Q: The target is large ribosomal subunit protein eL27, from Theria.

Target sequence: MGKFMKPGKVALVLAGHYSGGKAIIMKNIDDGTSDRPYSHSLVAGIDCYPRKAIAAMGKKKIAKRSKIKSFVTVYNYNHLMPTRYSVDIPLNKTVISKDVFRDPALKRKARREVKVKFEERYKTGKNKWFFQKLWF

Starting antibody Fv, numbered sequentially along each chain: VH: EVQLVESGGGLVQPGGSLRLSCAASGFTISNFDLSWVRQAPGKGLEWVSLIEKDDGSTYYADSVKGRFTISRDNSKNTLYLQMNSLRAEDTAVYYCARDKVTDDYAPSDVWGQGTLVTVSS VL: DIQMTQSPSSLSASVGDRVTITCQASQDISSPLNWYQQKPGKAPKLLIYDASSLYTGVPSRFSGSGSGTDFTFTISSLQPEDIATYYCQQSLTVRSTFGQGTKVEIK

Co-folded model of the target and the binder:
């Protein structure tokens, strides 16, 4: 199997609840698994996008508008459209793994890890395109 | 100074194979995404394939997937397109292009002059 | 894949005229849209990148605008050397796509 999408690549989500959103490839399973005998990817993405804030706002209002709701899920390759772009957000791969789907507490921890890292990156002003909502 | 030169085009029968080369000068190809774009006679531009800088991830148009293989040789500063199981609809001028990828955009800023591939029985 | 619909397919204008070409994406692509000029028998040349940024060495009579799905390319005062076919290209996705092209001629 080739190098379809490397970890860190940003893809557009084409199907499901998060359709129209952007997600980061965490891990590819090019040859599938016994329970998913097709190519699929573990992804981390944005469910609710942050709102713009300006310097004239107080610290409390800026913090509220900078909140991000995240998701962690698995998609078939055909439900993802790879973009030219990658992000270097340091997501903890031991926390964000396929094993989280076996335990709701692990899944909540993984989503929290993604949320914290996305909010940290958003506040730096880097990767602005990734944090902007696309309209379908 | 910065230049791409394609070669290896020609006349080939359907089902045949051909390998295109794209020699780069004035820059290091591993620092850029590289693409093949084709143009059938009298028609518009059609993206064919891409190889990404660094680790060399590859992508293909559906019309060529499974038949064409993009590759590069960094020591020769050369991009390749191996074309197998050629069809009449593959007849086109094939351009190689350098893609300047940033955080925000990815234009093709350098193009070769093209090499003609004709697939005819 | 994202379809790029370019219009018109051809046009004729006089030297000095303002020329406008449009490009519409089948879905929101934000701003990574590029414009290329191709003269007969020659390779394409980059004119505009990221919807509105002028590439180095390109005359200021060329400009671009738009975001999302609707993009416009303008030649403010057409010159004889501007006879060419113009293409838009979305470069958001790895499977990038070109418009069908607009052939520009002098009356």
């Amino acid at each position: 199997m080739g190098k379809f999408m490397k970890p860190g690549k940003v893809a557009l989500v084409l199907a499901g609840h998060y359709s129209g959103g952007k997600a980061i490839i965490m891990k590819n399973i090019d040859d599938g698994t016994s329970d998913r005998p097709y190519s699929h990817s573990l992804v981390a993405g944005i469910d609710c996008y942050p709102r713009k804030a300006i310097a004239a706002m107080g610290k409390k209002k800026i913090a509220k508008r900078s909140k991000i709701k995240s998701f962690v899920t698995v998609y078939n390759y055909n439900h993802l459209m790879p973009t030219r772009y990658s992000v270097d957000i340091p997501l903890n791969k031991t926390v964000i793994s396929k094993d989280v789907f076996r335990d709701p507490a692990l899944k909540r921890k993984a989503r929290r890890e993604v949320k914290v890292k996305f909010e940290e990156r958003y506040k730096t002003g880097k990767n602005k395109w990734f944090f902007q909502k696309l309209w379908f | 100074e910065v230049q791409l030169v394609e070669s290896g085009g020609g006349l080939v029968q359907p089902g045949g194979s051909l390998r295109l080369s794209c020699a780069a000068s004035g820059f290091t190809i591993s620092n850029f995404d590289l693409s093949w774009v084709r143009q059938a006679p009298g028609k518009g531009l059609e993206w064919v394939s891409l190889i990404e800088k660094d680790d060399g991830s590859t992508y293909y148009a559906d019309s060529v997937k499974g038949r064409f293989t993009i590759s590069r040789d960094n020591s020769k500063n050369t991009l390749y397109l191996q074309m197998n199981s050629l069809r009449a609809e593959d007849t086109a001028v094939y351009y190689c292009a350098r893609d300047k990828v940033t955080d925000d955009y990815a234009p093709s800023d350098v193009w070769g002059q093209g090499t003609l591939v004709t697939v005819s029985s | 894949d994202i379809q790029m619909t370019q219009s018109p397919s051809s046009l004729s204008a006089s030297v000095g005229d303002r020329v406008t070409i449009t490009c519409q994406a089948s879905q929101d692509i934000s701003s990574p849209l590029n414009w290329y000029q191709q003269k007969p028998g020659k390779a394409p040349k980059l004119l505009i990148y990221d919807a509105s940024s002028l590439y180095t060495g390109v005359p200021s009579r060329f400009s671009g605008s738009g975001s999302g799905t609707d993009f416009t390319f303008t030649i403010s005062s057409l010159q004889p050397e501007d006879i060419a076919t113009y293409y838009c290209q979305q470069s958001l996705t790895v499977r990038s796509t070109f418009g069908q092209g607009t052939k520009v001629e002098i009356k």

A: All structures and effects described here are computed, not measured, and come from a model's assessment of the interface it predicts.

Q: The first trial is heavy E52→R/Y59→I, in CDR-H2. E52 forms a salt bridge with target K9, and Y59 packs against target F4 and P82. What happens?

A: The pair is predicted to weaken binding, so the starting design remains the running best. R52 puts a positive charge beside K9, and I59 makes no steady contact. Charge repulsion and lost aromatic packing could both contribute.

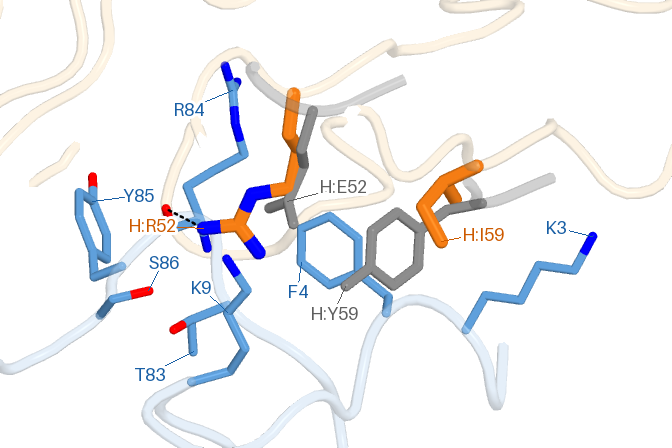
Heavy E52→R/Y59→I near target F4 and K9, with old side chains gray, new ones orange and target residues blue. In every panel, a dashed line is a polar contact in that particular model; the description keeps to bonds found in a majority of the models.

Q: What about heavy D99→Y with light V94→I? D99, in CDR-H3, makes a salt bridge with target R84. V94, in CDR-L3, lies against target P82, T83 and R84, with a backbone hydrogen bond to P82.

A: This variant is expected to be a much weaker binder and is dropped. The model cannot place it reliably, so its contacts are unknown. Removing a negative charge beside R84 is a plausible cause, but isoleucine may also fit poorly.

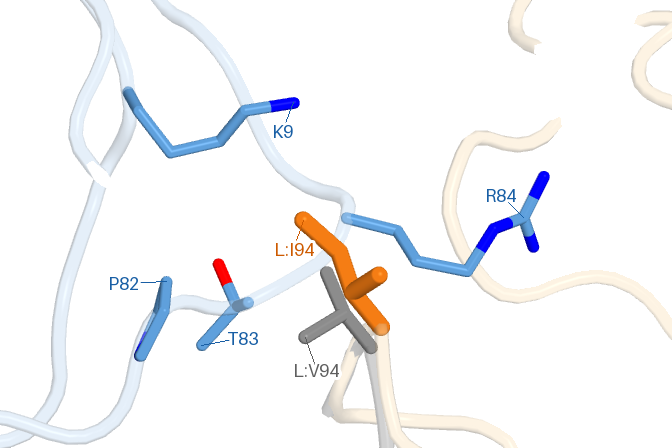
Light V94→I beside target P82, T83 and R84.

Q: And heavy D103→E with light T93→F? D103, in CDR-H3, grazes target Y85, while T93, in CDR-L3, rests on target M81.

A: These mutations are predicted to improve binding and become the running best. E103 still only grazes Y85, but F93 reaches L12, M81 and T83 on the target's strands, although light S91 loses its hydrogen bond to Y85. Fuller coverage of a largely nonpolar patch may help, though neither mutation is tested alone.

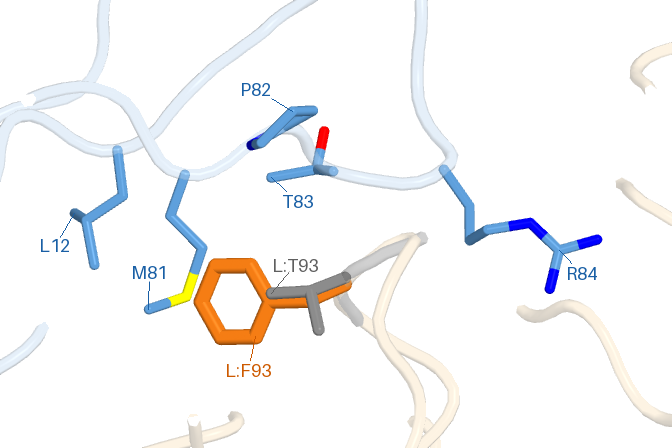
Light T93→F with target L12, M81 and T83.

Q: Next is heavy S57→G with light P32→R. S57, in CDR-H2, hydrogen-bonds to the backbone of target K3, and P32, in CDR-L1, hardly reaches target Y85.

A: The result is expected to be a stronger binder, and both mutations are carried forward. R32 packs against Y85. G57 only brushes K3 and F4, while heavy Y59 gains a hydrogen bond to the F4 backbone. Arginine's long side chain suits an aromatic face, and glycine may let its loop settle, so either could be responsible.

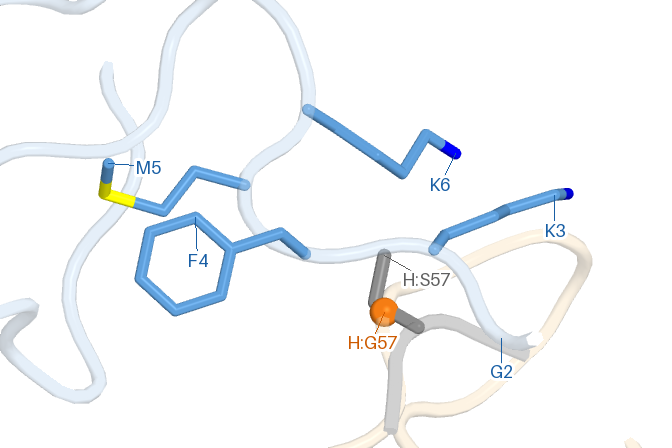
Heavy S57→G near target K3 and F4.

Q: How does heavy G57→S/T58→Y fare? G57 lightly touches target K3 and F4, and its neighbor T58 shares a backbone hydrogen bond with K3.

A: Predicted binding is about the same, and the running best stays. S57 hydrogen-bonds to the backbone at K3 and K6, while Y58 lies against G2 without the old bond to K3. The target's N-terminal loop seems to accept either arrangement.

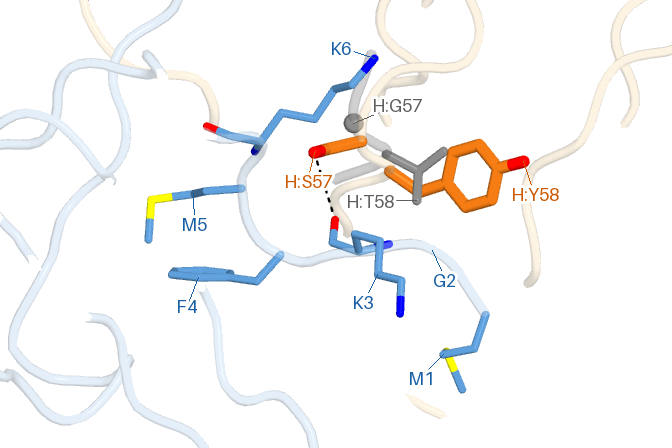
Heavy G57→S/T58→Y beside target G2, K3 and K6.

Q: Light F93 covers target L12, M81 and T83. What does F93→L do?

A: It leaves predicted binding essentially unchanged, so F93 is retained. Leucine still reaches L12 and M81 but not T83, and light L92 and V94 lose their packing on Y85 and T83, respectively. A sizeable hydrophobic side chain appears sufficient here, with or without a ring.

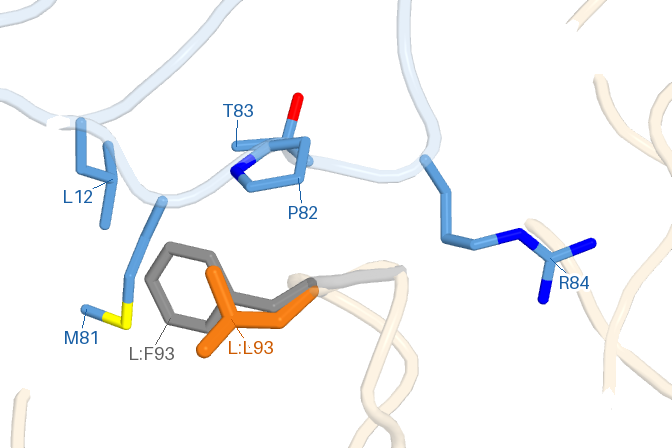
Light F93→L with target L12, M81 and T83.

Q: What of heavy P107→A, in CDR-H3, where the proline has no steady target contact?

A: This mutation is predicted to strengthen binding and joins the running best. A107 makes no steady contact either, but neighboring heavy A106 gains a backbone hydrogen bond to target Y85. Removing proline's constraint probably lets the loop adjust toward the target.

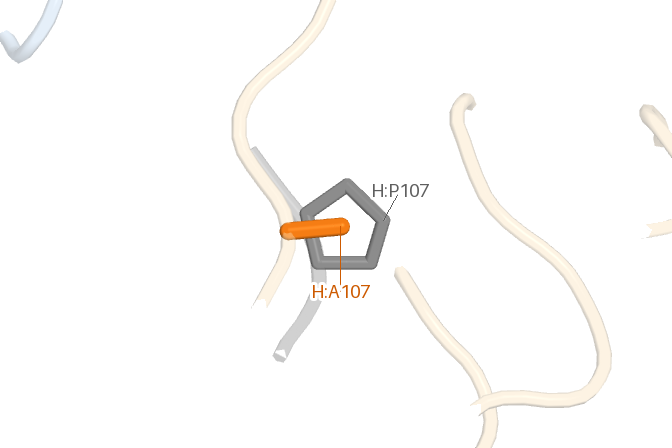
Heavy P107→A, with no target residue close enough to be drawn.

Q: Heavy D55, in CDR-H2, now only skims target K3. How does D55→I compare?

A: No real change in binding is predicted, and D55 stays. I55 just brushes K6, and heavy T58 loses its backbone bond to K3. Neither that bond nor the charge at this peripheral position seems to matter much.

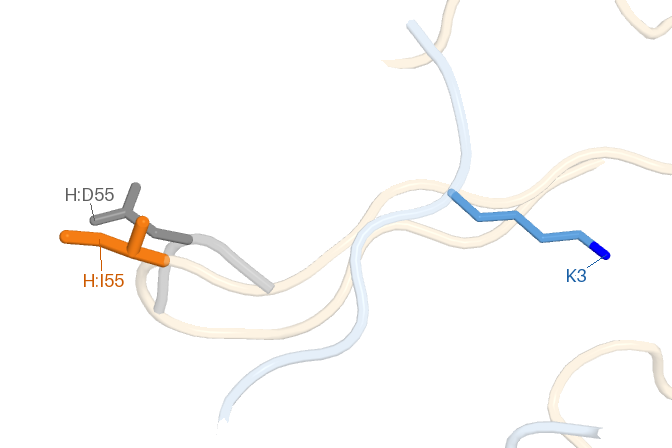
Heavy D55→I near target K3.

Q: Consider heavy L50→Q/A106→Y. L50, in CDR-H2, packs against target R84. A106 touches both R84 and Y85, and its backbone bonds to Y85.

A: Together they are predicted to impair binding severely and are not kept. Q50 hydrogen-bonds to R84, and Y106 bonds to the R84 backbone while touching both residues. However, the bonds from heavy 106 and light S91 to Y85 disappear, along with heavy E103's bond to the N127 backbone and heavy D99's packing on R84. Tyrosine's bulk or glutamine's polarity may disturb a closely fitted site.

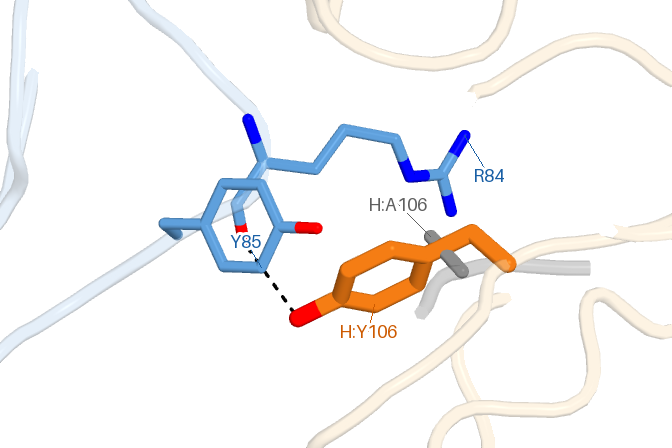
Heavy A106→Y beside target R84 and Y85.

Q: And light R32→K/L92→V? R32 now lies against target Y85 and W129. L92, in CDR-L3, contacts target T83, Y85, W129 and L134, with a backbone bond to R84.

A: This variant is expected to bind about as well, leaving the running best in place. K32 reaches both aromatic residues, as might be expected of another long, positive side chain. V92 keeps only the W129 contact and the backbone bond, suggesting that leucine's extra reach is dispensable.

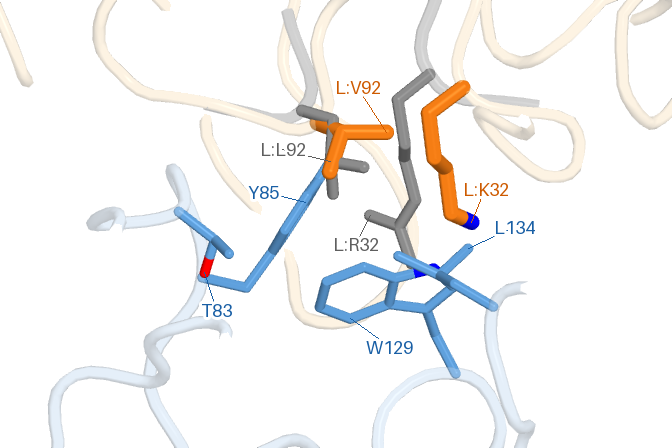
Light R32→K/L92→V among target T83, Y85, W129 and L134.

Q: What follows from heavy T58→I/Y59→K? T58 has its backbone bond to target K3, and Y59 rests on target P82.

A: A weaker binder is expected, so neither is adopted. I58 merely grazes G2 and K3, while K59 touches F4 instead of P82. Since the K3 bond was lost earlier without a predicted cost, the missing tyrosine ring against proline is the likelier cause.

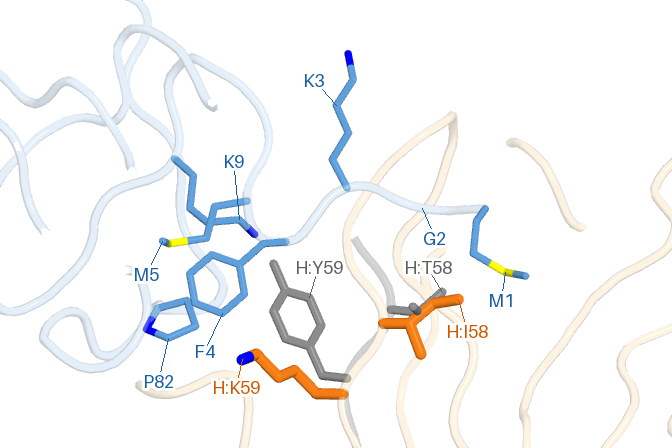
Heavy T58→I/Y59→K near target G2, K3, F4 and P82.

Q: Now heavy D99→Y is paired with light L92→I. D99 has the salt bridge to target R84, while L92 bonds to the R84 backbone and touches T83, Y85, W129 and L134.

A: The combination is predicted to weaken binding greatly and is set aside. Y99 touches R84 but cannot form a salt bridge, and heavy A106 loses its hold on Y85. I92 retains the backbone bond, W129 and L134. Valine was tolerated at light 92, and both variants with Y99 fare very poorly, which points toward the lost aspartate.

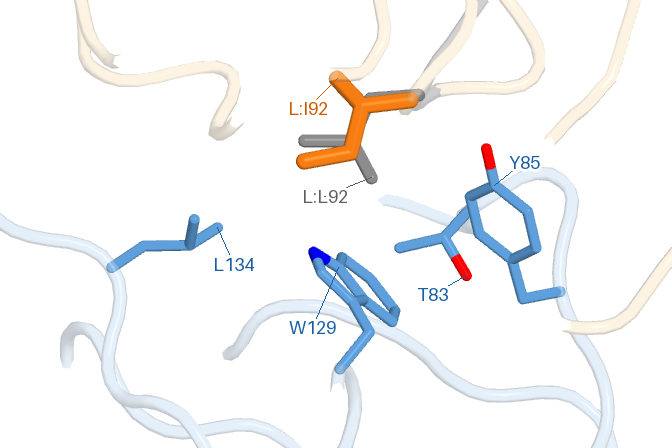
Light L92→I among target T83, Y85, W129 and L134.

Q: Light R32→P restores the starting residue where arginine contacts target Y85 and W129. What is the effect?

A: Reverting is predicted to impair binding, so R32 remains. Proline touches Y85 but not W129, and heavy A106 stops packing against Y85. This single mutation supports a role for arginine in the earlier paired gain. Like lysine, it probably helps by spanning both rings, where a positive charge may also be favorable.

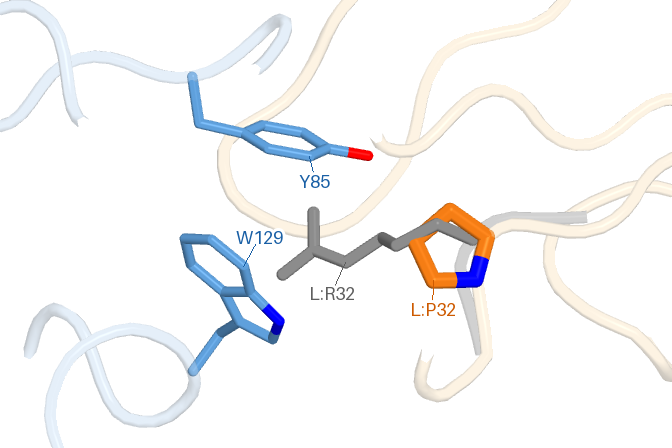
Light R32→P with target Y85 and W129.

Q: What about heavy Y59→H with light S91→K? Y59 packs against target P82, and S91, in CDR-L3, makes a backbone hydrogen bond to target Y85.

A: The design is expected to be a far weaker binder, and the running best holds. K91 keeps the bond but brings a positive charge close to R84. H59 leaves P82 and scarcely touches F4, and heavy T58 loses its bond to K3. Repulsion at R84 may compound the loss of tyrosine packing.

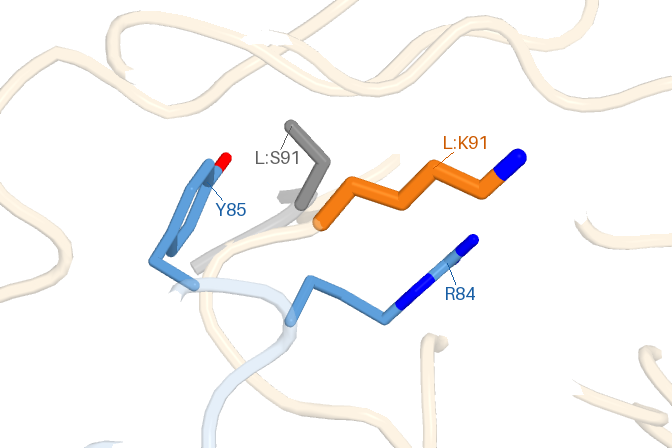
Light S91→K near target R84 and Y85.

Q: Light V94 contacts target P82 and R84, with a backbone bond to P82. How does V94→L do?

A: Leucine is predicted to weaken binding, so valine stays. L94 preserves those interactions and adds T83, so the contacts do not explain the result. A larger side chain may simply fit less comfortably.

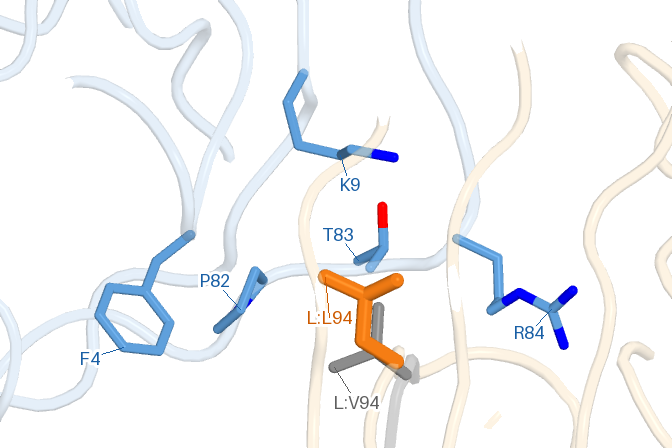
Light V94→L beside target P82, T83 and R84.

Q: Which design is best overall?

A: It carries heavy S57→G/D103→E/P107→A and light P32→R/T93→F. Its interface is modelled with confidence, and it is expected to be a much stronger binder than the starting design.

Final sequence: VH: EVQLVESGGGLVQPGGSLRLSCAASGFTISNFDLSWVRQAPGKGLEWVSLIEKDDGGTYYADSVKGRFTISRDNSKNTLYLQMNSLRAEDTAVYYCARDKVTEDYAASDVWGQGTLVTVSS VL: DIQMTQSPSSLSASVGDRVTITCQASQDISSRLNWYQQKPGKAPKLLIYDASSLYTGVPSRFSGSGSGTDFTFTISSLQPEDIATYYCQQSLFVRSTFGQGTKVEIK

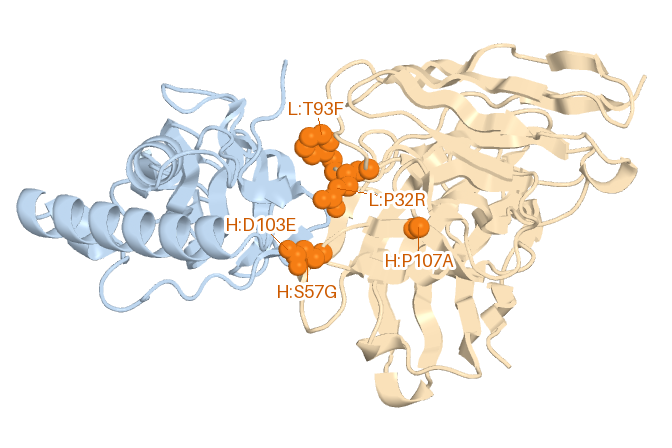
The final complex, with the target pale blue, the binder pale orange and side chains that differ from the start as orange spheres.

Q: What does this target want from a binder?

A: The predictions favor an acidic, closely fitted site around target R84, with salt bridges from heavy D33 and D99 and packing from heavy L50 and A106. Heavy E52 supplies another negative charge for target K9. Alanine is preferred to proline at heavy 107, apparently helping A106 bond to target Y85.

They also favor arginine or lysine at light 32 across target Y85 and W129, phenylalanine or leucine at light 93 over L12 and M81, and tyrosine at heavy 59 against P82. Light L92 and V94 hold the target's backbone at R84 and P82, with valine tolerated at 92 and preferred at 94. Light Q27 and D28 meet the target's C-terminal residues but, like heavy D33, are untested. Heavy 55, 57 and 58 appear more forgiving.

The predictions argue against positive charges beside target K9 or R84, replacing heavy D99 or Y59, and bulk at heavy 106, although that evidence comes from paired mutations. Tested singly, proline at light 32 and leucine at light 94 are each predicted to weaken binding.